# Substitutions in a nanobody designed against a bacterial HPF/RaiA family protein

The target is a bacterial ribosome-associated protein of the HPF/RaiA family.

Target sequence: MKVQINTDNHVQHDESLTRHVESAVASALDRFGDQVTRVEVHVRDKNGGKTGGNDKHCMMEARLEGLPPMTASEDADSVASAVSGAARKLQRVLDHALGRLTH

Starting nanobody, numbered sequentially along the chain: EVQLVESGGGLVQPGGSLRLSCAASGFISEDSLLSWVRQAPGKGLEWVATILIEFDKIDYVDSVKGRFTISRDNAKKSLYLQMNSLRAEDTAVYYCAKRDFDSYEFDSRGQGTLVTVSS

All structures and binding outcomes described here are computed predictions, and none comes from an experiment.

## K57H

The first variant replaces K57 in the binder's CDR2, which forms salt bridges with target E40 and E61. It ranks lower than the starting design, which remains the reference, meaning the best design so far. The variant cannot be placed reliably on the target. Histidine is shorter than lysine and mostly uncharged, so it probably cannot bridge the two carboxylates.

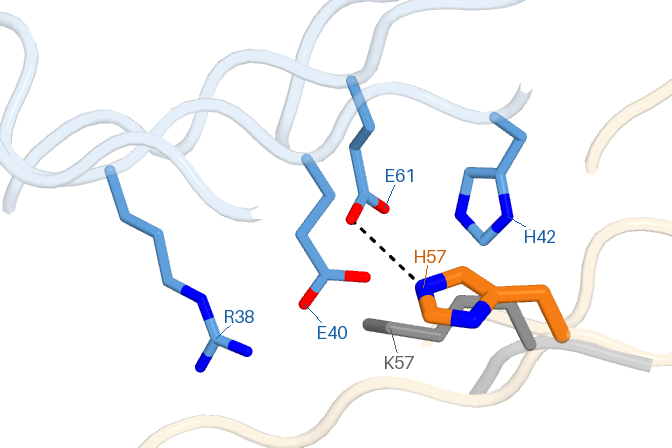
K57H beside target R38, E40, H42 and E61, with the old side chain in gray, the new one in orange and target residues in blue. Throughout, dashed lines are the polar contacts of just the one model drawn; the discussion ignores those that don't recur across predictions.

## E54T and F55Q

Binder E54 forms a salt bridge with target R44 and a hydrogen bond with target H57, while its neighbour F55 lies against target H42, R44 and M59. Replacing both is predicted to weaken binding, and neither substitution is kept. The modelled complex is uncertain. Losing the charge, the aromatic surface or both could account for the result.

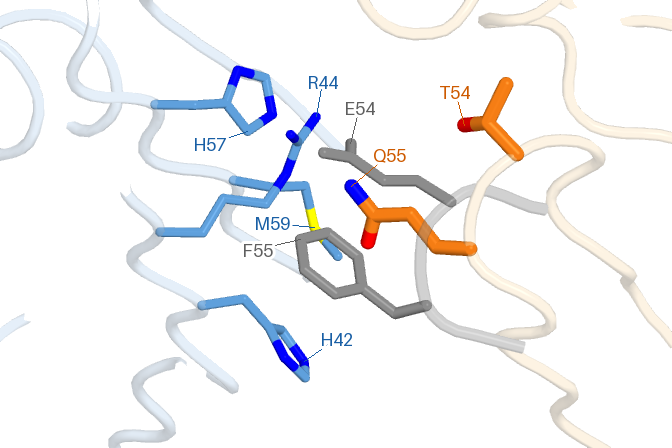
E54T and F55Q with target H42, R44, H57 and M59.

## D56N

D56, also in CDR2, has no persistent contact with the target. Its conversion to asparagine is predicted to be neutral, and the reference keeps aspartate. The amide finds no partner either, which suggests that this charge matters little even though the residues on both sides belong to the interface.

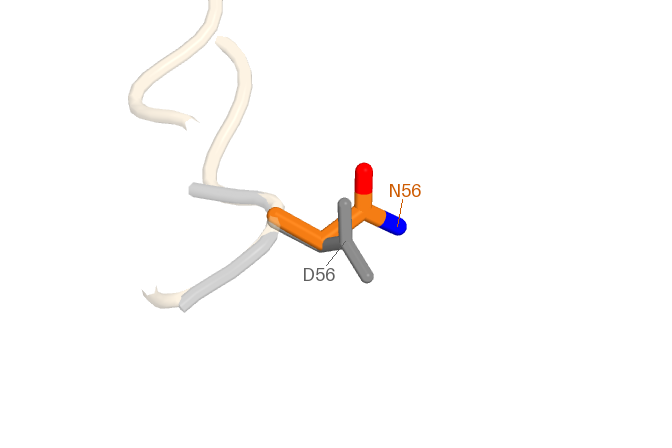
D56N, with no target residue near enough to be drawn.

## Y104N

In CDR3, Y104 rests against H96 on a target helix. With asparagine in its place the design ranks worse, so tyrosine stays. No dependable binding geometry emerges, but a small polar amide is plausibly a poor replacement for a ring that covers part of the helix surface.

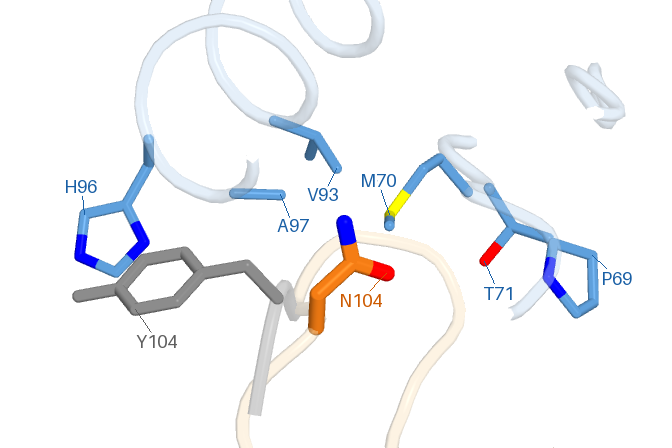
Y104N with target P69, M70, T71, V93, H96 and A97.

## Y104P

The same tyrosine, with its contact to target H96, is next exchanged for proline. This substitution is predicted to be tolerated, though it is not adopted. Proline touches target H96 and A97, and elsewhere binder K65 comes near the similarly charged target R63. Taken with the asparagine result, this suggests that position 104 needs some nonpolar surface but can do without an aromatic ring.

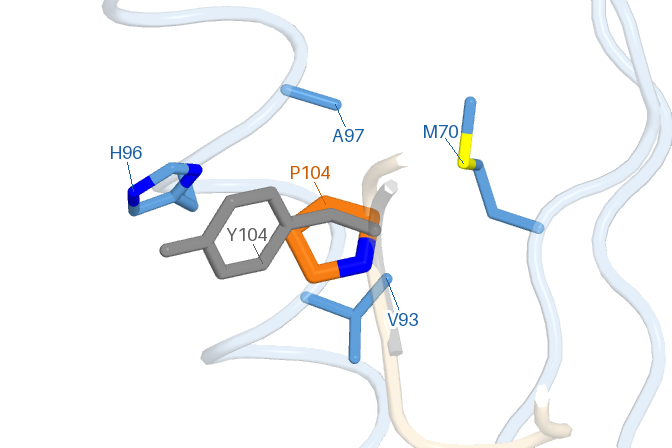
Y104P with target M70, V93, H96 and A97.

## L33Y and Y104N

This variant enlarges L33 in CDR1, which contacts target T71, and again puts asparagine in place of the tyrosine facing target H96. The pair is predicted to be severely damaging and is discarded. Its contacts cannot be assigned with confidence. Because the drop exceeds that for Y104N alone, L33Y appears to add a penalty, perhaps by crowding the target strand.

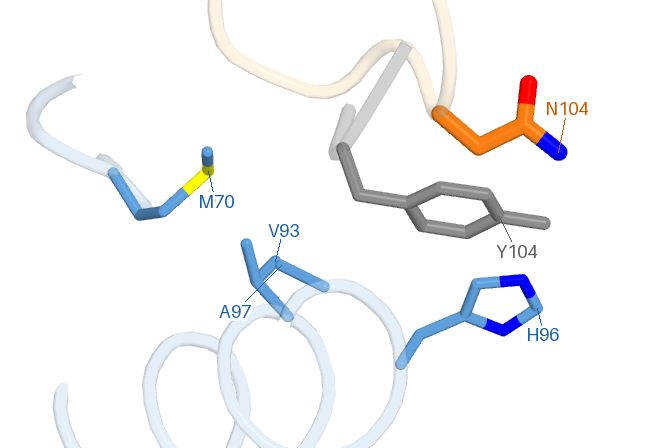
Y104N in the double variant, laid onto the reference pose, with target M70, V93, H96 and A97.

## R99N and F101H

Two CDR3 residues change together. R99 donates a hydrogen bond to the backbone of target P69, while F101 lies against target M59 and T71 and uses its backbone to hydrogen bond with T71 and A72. The variant ranks far higher and becomes the reference.

N99 has no lasting target contact. H101 retains the packing against target M59 and T71, extends it to A72 and S73, and hydrogen bonds to T71. Binder K57 also settles against target E61. A ring with a polar edge may suit this partly polar strand, or removing the long arginine may let the loop sit better. Neither substitution is tested alone, so the credit cannot be divided.

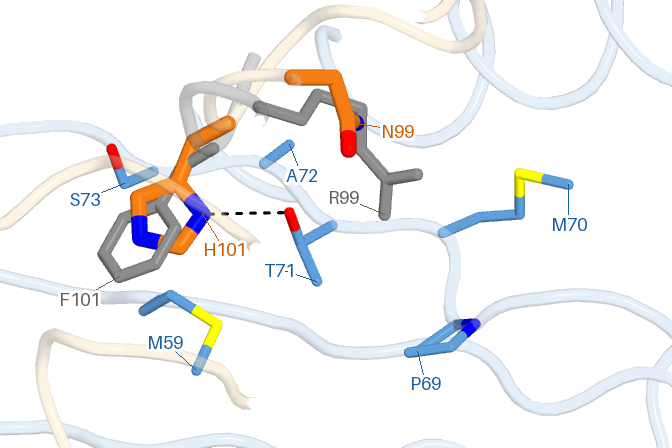
R99N and F101H with target M59, P69, M70, T71, A72 and S73.

## L52R

L52 in CDR2 makes a hydrophobic contact with target M59. Arginine here is predicted to weaken binding greatly, and the reference is unchanged. The prediction yields no reliable arrangement of the two proteins. A long, charged side chain probably fits poorly against the methionine, even with acidic target E61 nearby.

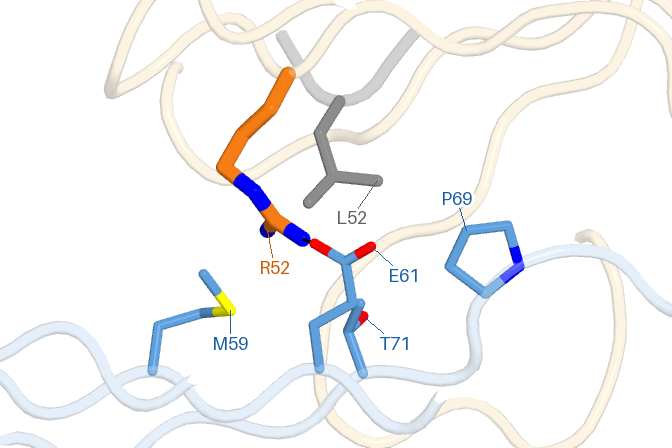
L52R with target M59, E61, P69 and T71.

## D59G and D102Q

Binder D59 forms a salt bridge with target R63, although it also lies near the like charge of target E61. Binder D102 pairs with target K89, touches A72 and hydrogen bonds to the backbone of T71 and S73. Replacing both aspartates gives a variant that ranks far worse and is set aside. Its position on the target is unresolved. The loss of the salt bridges is a likely cause, and glycine may also loosen CDR2, but the share of each substitution is unknown.

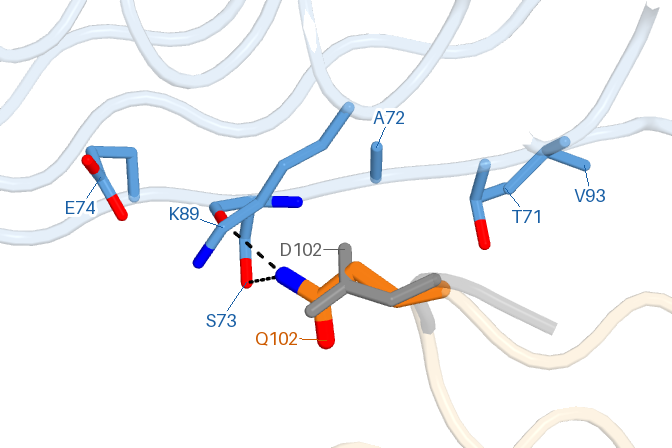
D102Q with target T71, A72, S73, E74, K89 and V93.

## L52I

Binder L52, still against target M59, now becomes its isomer isoleucine. The substitution is predicted to be beneficial and joins R99N and F101H in the reference. I52 contacts target E61 and P69 in place of M59. Branching closer to the backbone may fit this space better while preserving the hydrophobic character that arginine gives up.

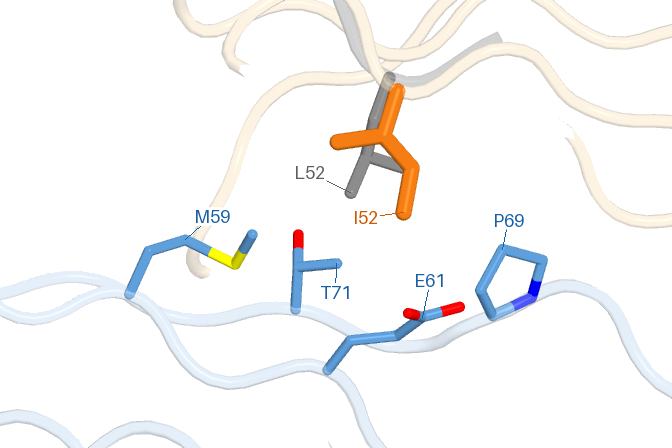
L52I with target M59, E61, P69 and T71.

## F106Y

F106 in CDR3 makes no consistent contact with the target. Adding a hydroxyl leaves the ranking essentially unchanged, and phenylalanine is retained. The tyrosine only grazes P68 in a target loop, so the position seems too peripheral for this small change to matter.

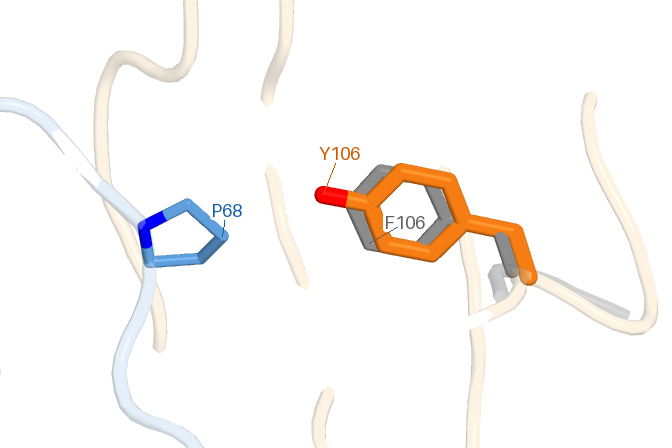
F106Y with target P68.

## E54D and F55Q

In the current reference, binder E54 pairs with target R44 and both touches and hydrogen bonds to target H57, while binder F55 covers target H42 and M59. Shortening the acid and exchanging the ring for glutamine is predicted to be strongly deleterious, so both residues stay as they are. No trustworthy pose is obtained. Both variants containing F55Q lose ground, which is consistent with a need for the ring, although each also alters position 54.

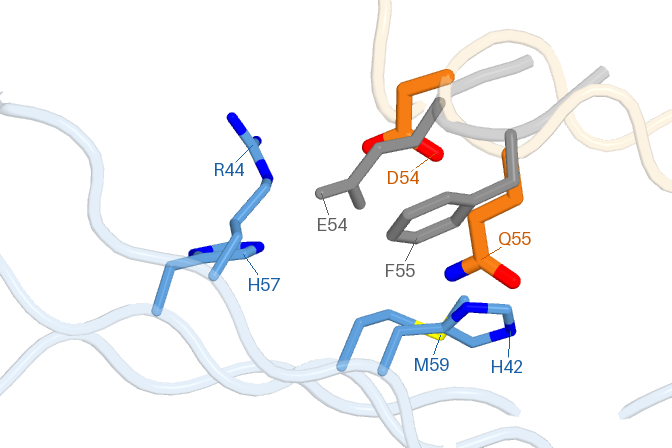
E54D and F55Q, laid onto the reference pose, with target H42, R44, H57 and M59.

## H101Y

Binder H101 lies across target M59, T71, A72 and S73, with a hydrogen bond to T71. Tyrosine at this position is predicted to strengthen binding, and the variant becomes the reference. Y101 covers the same residues without that hydrogen bond, while binder I52 regains target M59 and leaves P69. The histidine's hydrogen bond thus appears dispensable, and the larger ring may fill the surface more completely.

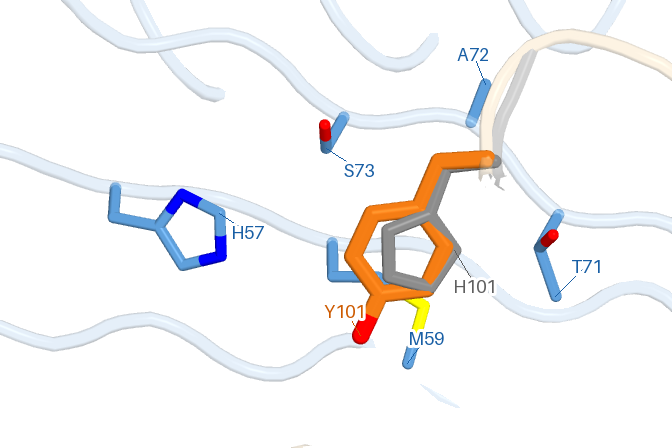
H101Y with target H57, M59, T71, A72 and S73.

## E54D and Y104F

This variant shortens binder E54, which engages target R44 and H57, and removes the hydroxyl from binder Y104, which now touches target H96 and A97. It ranks lower and is not carried forward.

D54 keeps the salt bridge with target R44 but loses target H57. F104 shifts from target H96 to M70 while still touching A97, and a salt bridge appears within the binder between E105 and R100. The shorter reach of aspartate is a plausible cause, although the displaced ring could also be responsible.

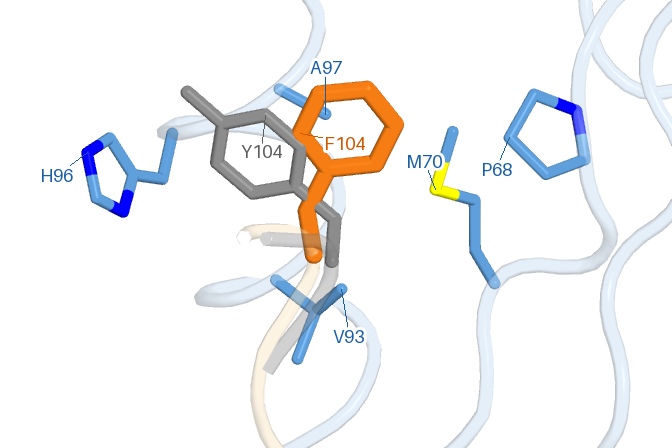
Y104F with target P68, M70, V93, H96 and A97.

## Y101D

Aspartate replaces binder Y101, whose contacts span target M59, T71, A72 and S73. The change is predicted to be highly damaging, and tyrosine remains. D101 hydrogen bonds to target T71 and S73 and to the backbone of A72 and S73. It still touches T71 and A72, and binder D102 gains a contact with the latter, but the packing against target M59 and S73 is gone. The added hydrogen bonds probably cannot repay the loss of the ring and the cost of stripping water from a carboxylate.

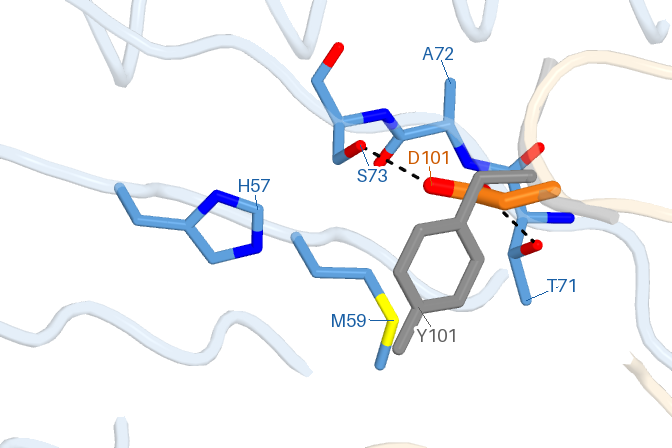
Y101D with target H57, M59, T71, A72 and S73.

## D59Q

Binder D59 forms a salt bridge with target R63, touches P69 and sits close to acidic E61. Glutamine is predicted to be neutral here, and the reference keeps aspartate. Q59 lies against target R63 and hydrogen bonds to it, while binder W47 gains target G66 and binder I52 moves from target M59 to P69. Relief of the repulsion from E61 may offset the lost salt bridge.

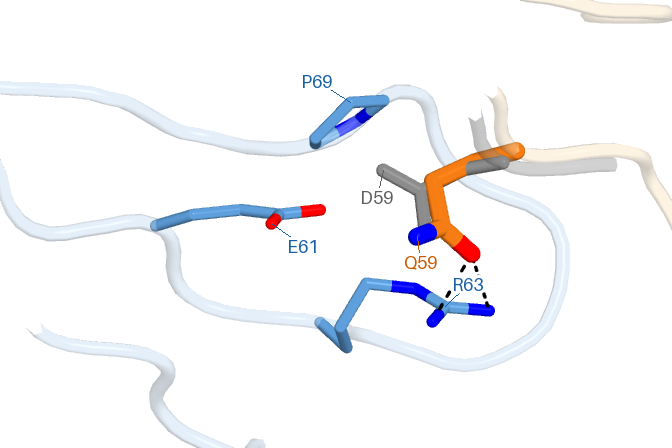
D59Q with target E61, R63 and P69.

## The design with L52I, R99N and F101Y

The best design overall is the reference established by H101Y. It differs from the starting nanobody by L52I, R99N and F101Y, ranks far higher, and has a confidently predicted interface.

Final sequence: EVQLVESGGGLVQPGGSLRLSCAASGFISEDSLLSWVRQAPGKGLEWVATIIIEFDKIDYVDSVKGRFTISRDNAKKSLYLQMNSLRAEDTAVYYCAKNDYDSYEFDSRGQGTLVTVSS

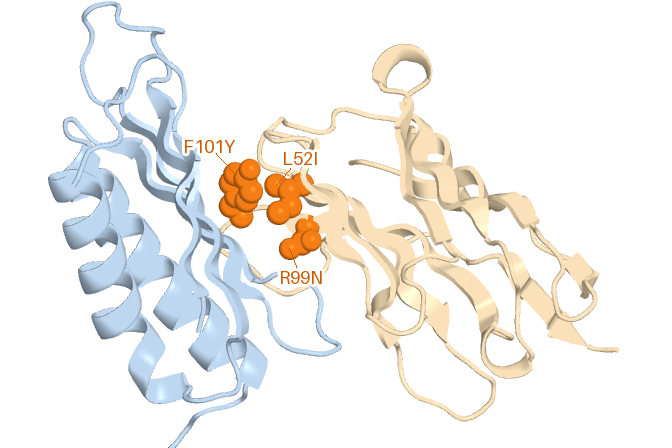
The whole final complex, with the target in pale blue, the binder in pale orange and the side chains that differ from the start as orange spheres.

## What the predictions favor against this target

At the centre of the site, the predictions favor covering the target strands around M59 and T71 with aromatic and aliphatic side chains. Binder position 101 does best with a ring, tyrosine ranking above histidine, and position 52 prefers isoleucine to leucine. Binder L33 and F55 extend this surface, while W47 and T50 meet the target loop around P69. Position 99 needs no direct contact, although the separate effect of its asparagine is unknown.

Around this centre, the favored design matches the target's charges: binder E54 with target R44, binder K57 with target E40 and E61, and binder D102 with target K89. Only the lysine is tested by a single substitution. Binder position 59 can meet target R63 with either aspartate or glutamine, and position 104 can meet the helix at target H96 with either tyrosine or proline.

The predictions disfavor arginine at binder position 52, aspartate at 101, histidine at 57 and asparagine at 104. Paired substitutions also argue, less directly, against enlarging L33, shortening E54, removing the ring of F55 or neutralizing D59 and D102 together. On the central strands, well-fitted packing is expected to serve a binder better than extra hydrogen bonds gained at its expense.